# Editing a minibinder against a Marinimicrobia macroglobulin domain protein

An arginine projects from one of the target's strands, placing a positive charge beside a patch of aromatic and aliphatic side chains. The target was a macroglobulin domain-containing protein from a Marinimicrobia bacterium, and its partner was a helical minibinder of 65 residues. Every structure and binding outcome described here was computed rather than measured.

Target sequence: MSVFTLFSIFLLSSEPADTIEKLPVENFLETVRIIHHPEEIMFQGRVYDLELFVHFPEDSLESVSLFIRTDTTSRYQEIPMKLNRGRYSVRYDPAVFPGLLLQYFFVVRLKDYSIFATPINNNGVIQPVIHKLINPVEYYKKEF

Starting binder: MSKFEKEIDEFLEAFKKRLPDMGLVFTERIRERAKHAFKLLTGASGSTIEEIVDLVFMILKSEFQ

Predicted complex (target, then binder):
Amino acid sequence: MSVFTLFSIFLLSSEPADTIEKLPVENFLETVRIIHHPEEIMFQGRVYDLELFVHFPEDSLESVSLFIRTDTTSRYQEIPMKLNRGRYSVRYDPAVFPGLLLQYFFVVRLKDYSIFATPINNNGVIQPVIHKLINPVEYYKKEF
Amino acid sequence: MSKFEKEIDEFLEAFKKRLPDMGLVFTERIRERAKHAFKLLTGASGSTIEEIVDLVFMILKSEFQ
């Protein structure tokens, strides 16, 4: 009697909560599965490839996206990333994304509804990459 | 009530206001998913409540299809 009751209670209580609880807040704090190496500096008027290494099985992925905004577009846009030579990438072209201040981050969605993002700070919160685009004429003058 | 719970409640109120325009009902599943996405975004500095709500809808877009 009590064994069957306990078994039924465990099944009822675990199914919906376990599925929802699989979204890993702790995994956001430890983002070893998705890695971005930002440029140290980015120059005005130059094209860059924004790249992400994704260490999830390809068949588990729903989407890999860049979220990007500039000082002229103010709100983030989501851009699907393409797999190219083992890396996901999006071309940043200043003719397409005009501005002098660039902010971006990445979101990876799995088919099981898990969501991961990078960059993430130690509190598990998105810390966008921020670039003030550098005027190359000004930059090379200062080097002298 | 903790500071973070208060911030979650403020976010959820703003998030709920947008659901009818999208033809969506505020279910317990949507509530929990929105809270999770909000926790991911709490340090998106310089963002207004409306901007965070926009980002949550963008991040959760597959949940609404």

In the starting model, the binder's third helix laid Leu55, Met58 and Ile59 against target Phe67, while Leu40 in its second helix paired backbone to backbone with target Ile126. Each mutant carried one binder edit and was compared with the incumbent, the best design up to that point.

Mutant 1. The edit was Ala44 to Val, in a binder loop where alanine only grazed target Ile126. The predicted interaction suffered badly. No reliable bound arrangement emerged, suggesting that the starting pose could not accommodate a larger side chain here.

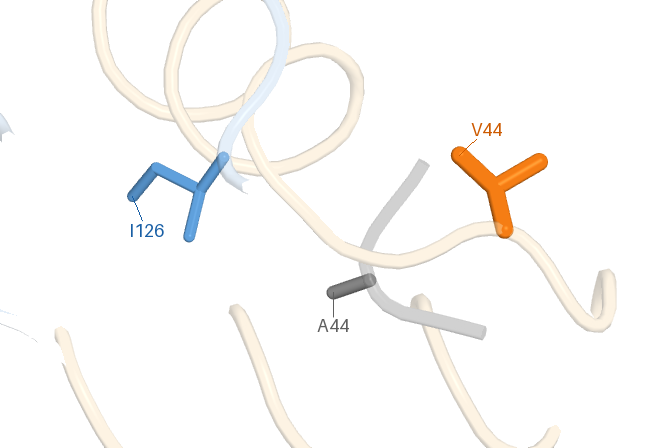
Ala44 to Val laid onto the incumbent's pose, with the old side chain gray, the new one orange and target Ile126 blue. Each close-up shows one of several predicted models, with close polar atoms joined by dashes; the discussion ignores those that don't recur across predictions.

Mutant 2. Lys61 to Trp replaced a third-helix lysine that formed a salt bridge with target Glu78 and lay near the like charge of target Arg109. The predicted call was little change in binding, and the incumbent stayed. Tryptophan found no lasting partner, though binder Ser45 gained a backbone hydrogen bond to target Arg69. Losing attraction and repulsion together may have evened out.

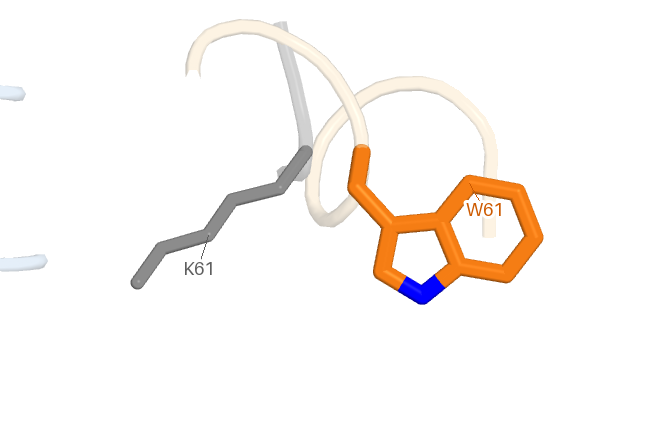
Lys61 to Trp, with the old binder laid onto the new pose and no target residue near enough to draw.

Mutant 3. Ala44 to Leu changed the loop alanine that brushed target Ile126. With leucine installed, the binder was predicted to be far inferior. It could not be placed with confidence, again hinting at limited room in this pose.

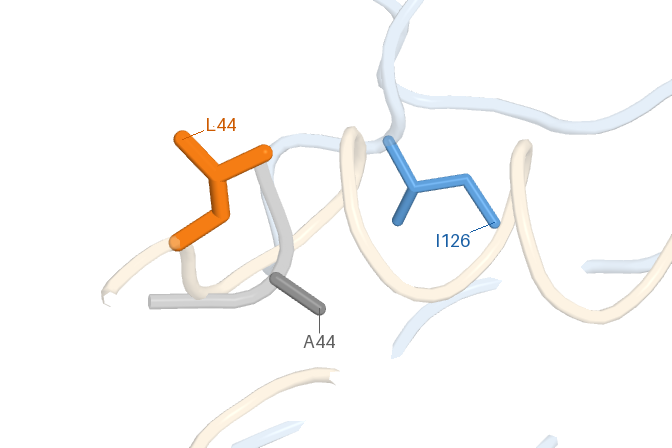
Ala44 to Leu laid onto the incumbent's pose, beside target Ile126.

Mutant 4. Leu41 to Val shortened a second-helix residue in light contact with target Val125 and Ile126. The prediction placed it far below the incumbent. There was no dependable pose to inspect, but valine branches close to the backbone and suits helices less well than leucine, which may have mattered.

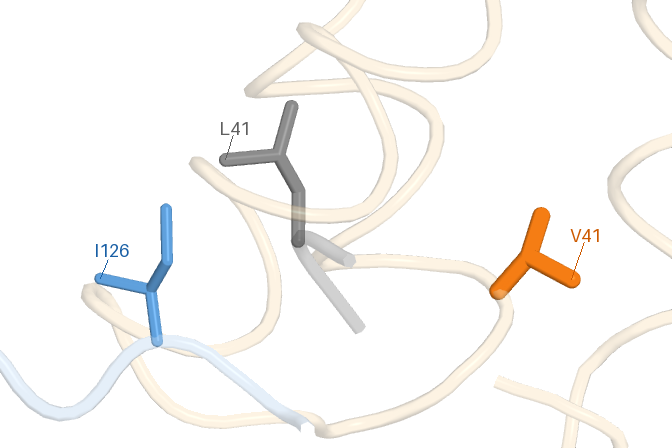
Leu41 to Val laid onto the incumbent's pose, beside target Ile126.

Mutant 5. Arg33 to Asn replaced a second-helix arginine that hydrogen-bonded to the backbone of target Tyr113. The target was predicted to find this mutant a tighter partner, and it became the incumbent. The binder shifted, with Asn33 against target Ile115, Arg29 against target Tyr113 and Ser62 against target Glu62. Binder Glu63 gained a salt bridge to target Arg109, while binder Met58 lost its backbone hydrogen bond to that arginine. The shorter side chain probably let the helices settle more favorably.

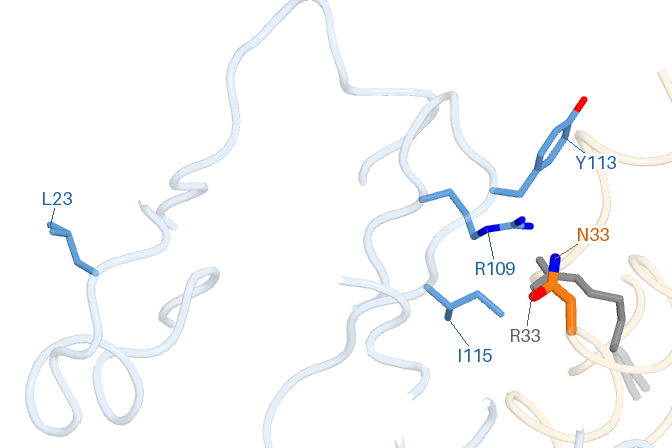
Arg33 to Asn among target Leu23, Arg109, Tyr113 and Ile115.

Mutant 6. Glu63 to Asn altered the third-helix residue that paired with target Arg109 and rested on target Tyr113. The modelled interaction suffered heavily. No convincing complex formed, plausibly because a neutral amide cannot sustain a salt bridge.

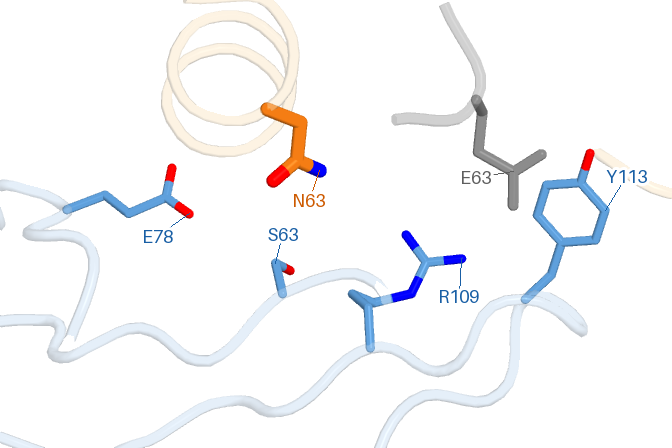
Glu63 to Asn laid onto the incumbent's pose, near target Glu78, Arg109 and Tyr113.

Mutant 7. Asp54 to Tyr replaced the third-helix partner in a salt bridge with target Arg75. The computed verdict was much weaker binding. Tyrosine lay against that arginine and hydrogen-bonded to the backbone of target Tyr76, but the pose moved and binder Asn33 left target Ile115. The new contacts apparently could not make up for the charge pair.

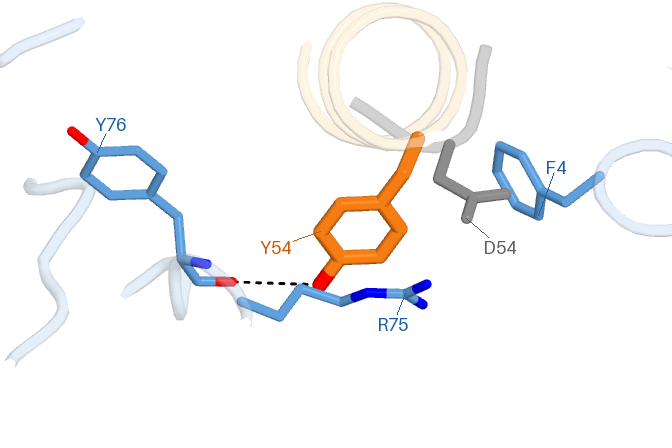
Asp54 to Tyr near target Phe4, Arg75 and Tyr76, with the old binder laid onto the new pose.

Mutant 8. Ser47 to Ala removed a hydroxyl from a loop residue with no persistent target contact. With alanine in place, the binder was predicted to be inferior. Alanine made no lasting contact either, and binder Asn33 lost its hold on target Ile115. The local contacts did not explain the result.

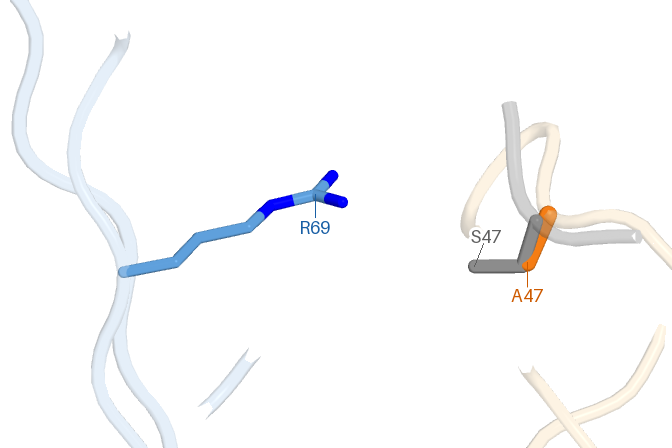
Ser47 to Ala beside target Arg69.

Mutant 9. Arg29 to Lys kept the charge of a second-helix residue that lay against target Tyr113. The calculation put it far below the incumbent. The binder moved, lysine merely skimmed target Ser13 and Glu15, and binder Asn33 parted from target Ile115. Arginine's flat guanidinium group may fit against tyrosine in a way that lysine's amine cannot.

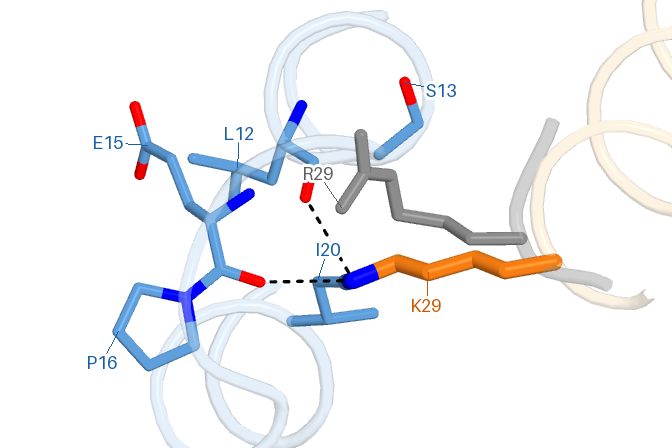
Arg29 to Lys near target Ser13 and Glu15, with the old binder laid onto the new pose.

Mutant 10. Glu63 to Asp shortened the acid that bridged to target Arg109 and touched target Tyr113. The target was predicted to find this a far tighter partner, and the edit joined Asn33 in the incumbent. Aspartate kept the salt bridge and gave up the tyrosine contact. Its shorter, less flexible side chain may have held the charge in a better position.

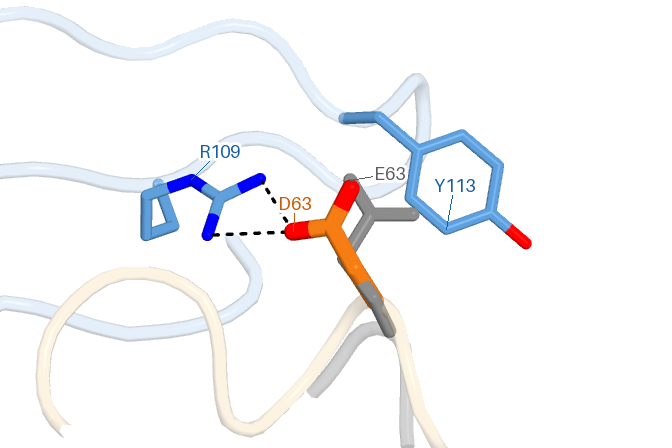
Glu63 to Asp beside target Arg109 and Tyr113.

Mutant 11. Ala44 to Val came up again, with the loop alanine still only grazing target Ile126. The predicted interaction benefited, and valine was carried forward. It nestled against target Tyr76, Ile126 and Pro128, a nonpolar setting suited to its methyl groups. The same edit had fared badly in the starting binder, so the intervening edits at 33 and 63 had probably repositioned the loop, though their separate roles were not tested.

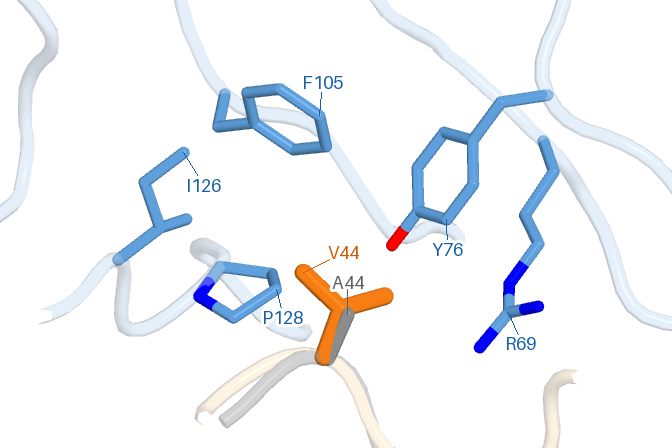
Ala44 to Val among target Arg69, Tyr76, Phe105, Ile126 and Pro128.

Mutant 12. Glu32 to Arg reversed the charge of a second-helix residue with no regular partner on the target. The predicted call was essentially unchanged binding, and the edit was not kept. Arginine also stayed unengaged, suggesting that charge mattered little here.

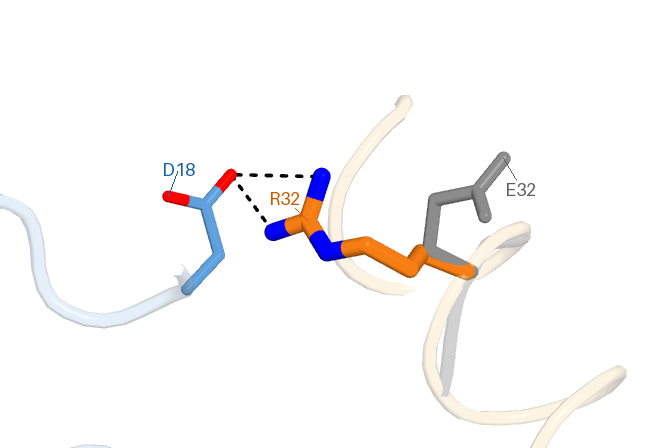
Glu32 to Arg with target Asp18.

Mutant 13. His36 to Val changed a second-helix residue that by now only brushed target Ile115. With valine installed, the binder was predicted to be about equivalent, so histidine stayed. Valine did pack against the isoleucine, but that small nonpolar contact seemingly added little.

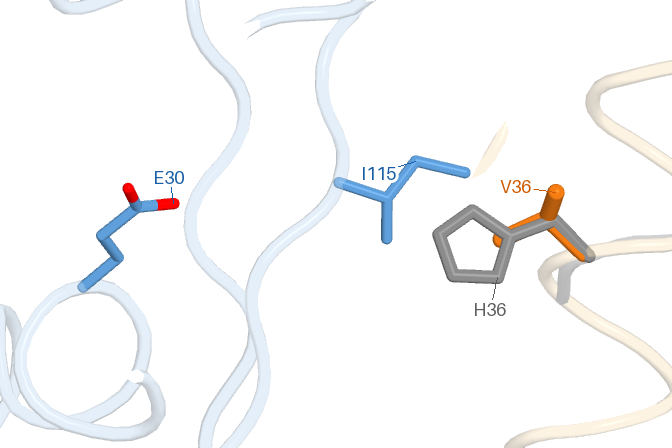
His36 to Val near target Glu30 and Ile115.

Mutant 14. Thr48 to Asp put a charge on a loop residue that had no sustained contact with the target. The prediction ranked it far beneath the incumbent. No trustworthy pose remained, and the contacts offered no explanation, although a change in loop shape was one possibility.

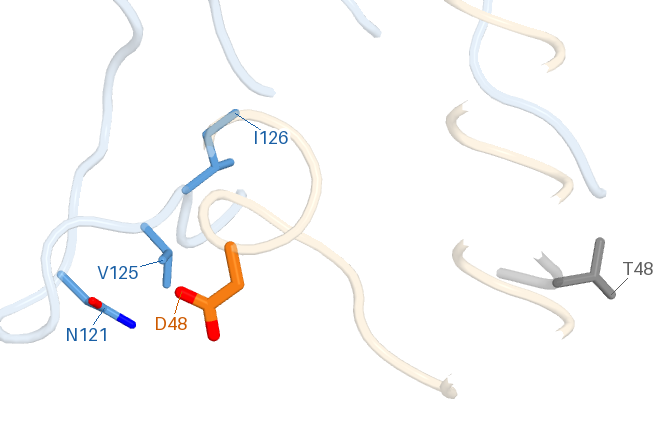
Thr48 to Asp laid onto the incumbent's pose, near target Asn121, Val125 and Ile126.

Mutant 15. Leu60 to Lys replaced a third-helix leucine at the fringe of target Arg109 and Ile115. The target was expected to find this a much looser partner. Lysine leaned on Ile115 in a shifted pose, and binder Met58 regained its backbone bond to Arg109. However, binder Arg29 and Asn33 lost their target contacts, and binder Lys61 approached the positive charge of target Arg109. A charge in a nonpolar position may have disturbed how the helices sat.

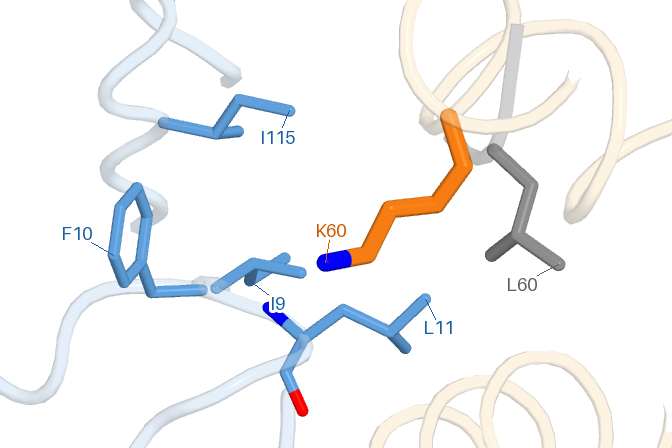
Leu60 to Lys near target Ile9, Phe10, Leu11 and Ile115, with the old binder laid onto the new pose.

Mutant 16. Lys61 to Arg exchanged one base for another in the salt bridge with target Glu78. The modelled interaction was largely unaffected, and lysine was retained. Arginine made the same bridge. Since tryptophan had also been tolerated earlier, this position probably contributed little on balance.

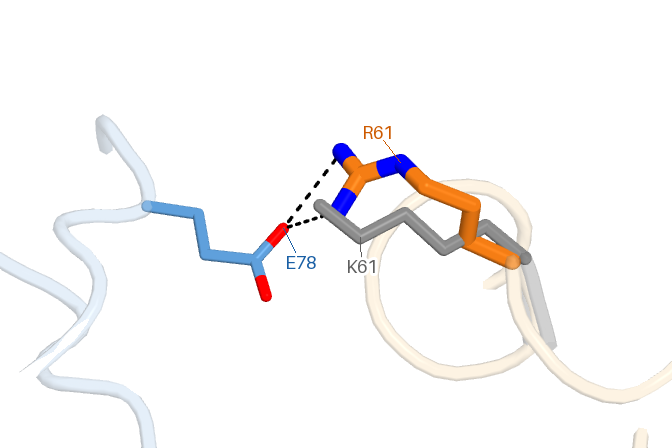
Lys61 to Arg beside target Glu78.

Mutant 17. Asn33 to Ile replaced a residue that, in the current incumbent, both touched target Ile115 and hydrogen-bonded to the backbone of target Tyr113. The computed verdict was about the same binding, so asparagine stayed. Isoleucine lacked the hydrogen bond but still met Ile115, now joined by binder His36 and Leu40, while binder Arg29 left Tyr113. Extra nonpolar packing may have offset the losses.

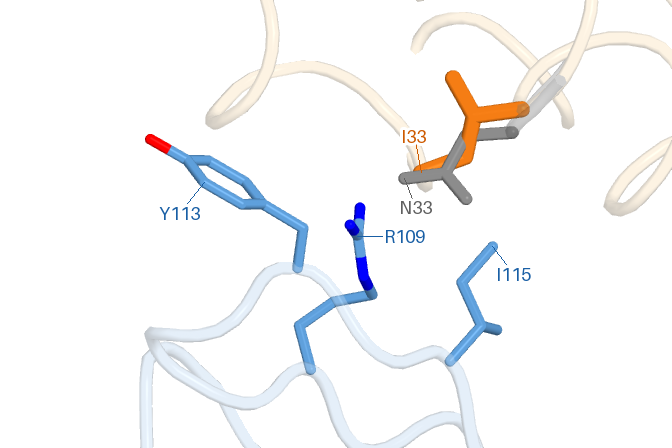
Asn33 to Ile among target Arg109, Tyr113 and Ile115.

Mutant 18. Asp63 to Ala changed the third-helix acid paired with target Arg109. With alanine there, the binder was predicted to be far inferior. As with asparagine, no credible complex emerged, which pointed to a need for negative charge.

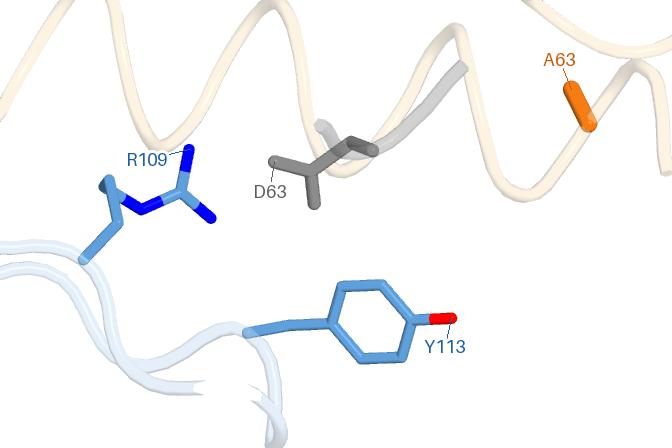
Asp63 to Ala laid onto the incumbent's pose, beside target Arg109 and Tyr113.

The best design overall was mutant 11, which combined Arg33 to Asn, Glu63 to Asp and Ala44 to Val. Its interface was modelled with confidence, and it was predicted to bind far better than the starting design.

Final binder: MSKFEKEIDEFLEAFKKRLPDMGLVFTERIRENAKHAFKLLTGVSGSTIEEIVDLVFMILKSDFQ

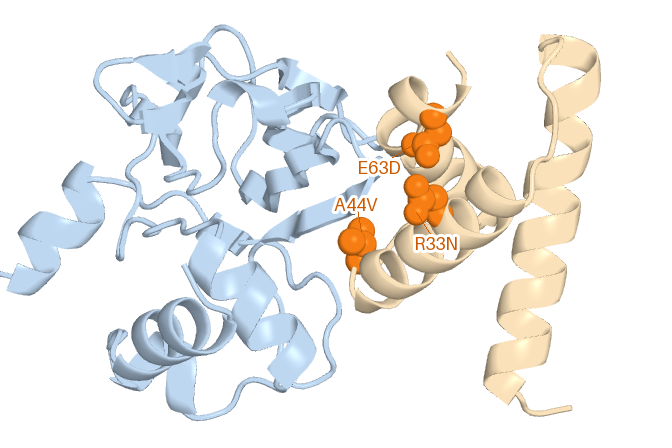
The whole final complex, with the target pale blue, the binder pale orange and the side chains that differ from the start as orange spheres.

The predictions favored a nonpolar center flanked by acids facing the target's arginines. In that center, binder Leu55, Met58 and Ile59 covered target Phe67, and binder Leu40 held target Ile126, although no edit tested these positions. Binder position 63 needed a negative charge for target Arg109, with aspartate much preferred to glutamate, and Asp54 suited target Arg75 far better than tyrosine did.

On the binder's second helix, the models favored arginine over lysine at 29, against target Tyr113, and a side chain shorter than arginine at 33, where asparagine and isoleucine served about equally against target Ile115. Binder Leu41 ended up against target Phe105. Valine at binder position 44 fitted among target Tyr76, Ile126 and Pro128, but helped only after the other retained edits were in place.

Binder positions 32, 36 and 61 tolerated the edits tried. The predictions argued against neutralizing the binder's Asp54 or Asp63, putting lysine at 60 or valine at 41, and giving the loop alanine at 47 or aspartate at 48, even though several of those positions had made little contact with the target when edited.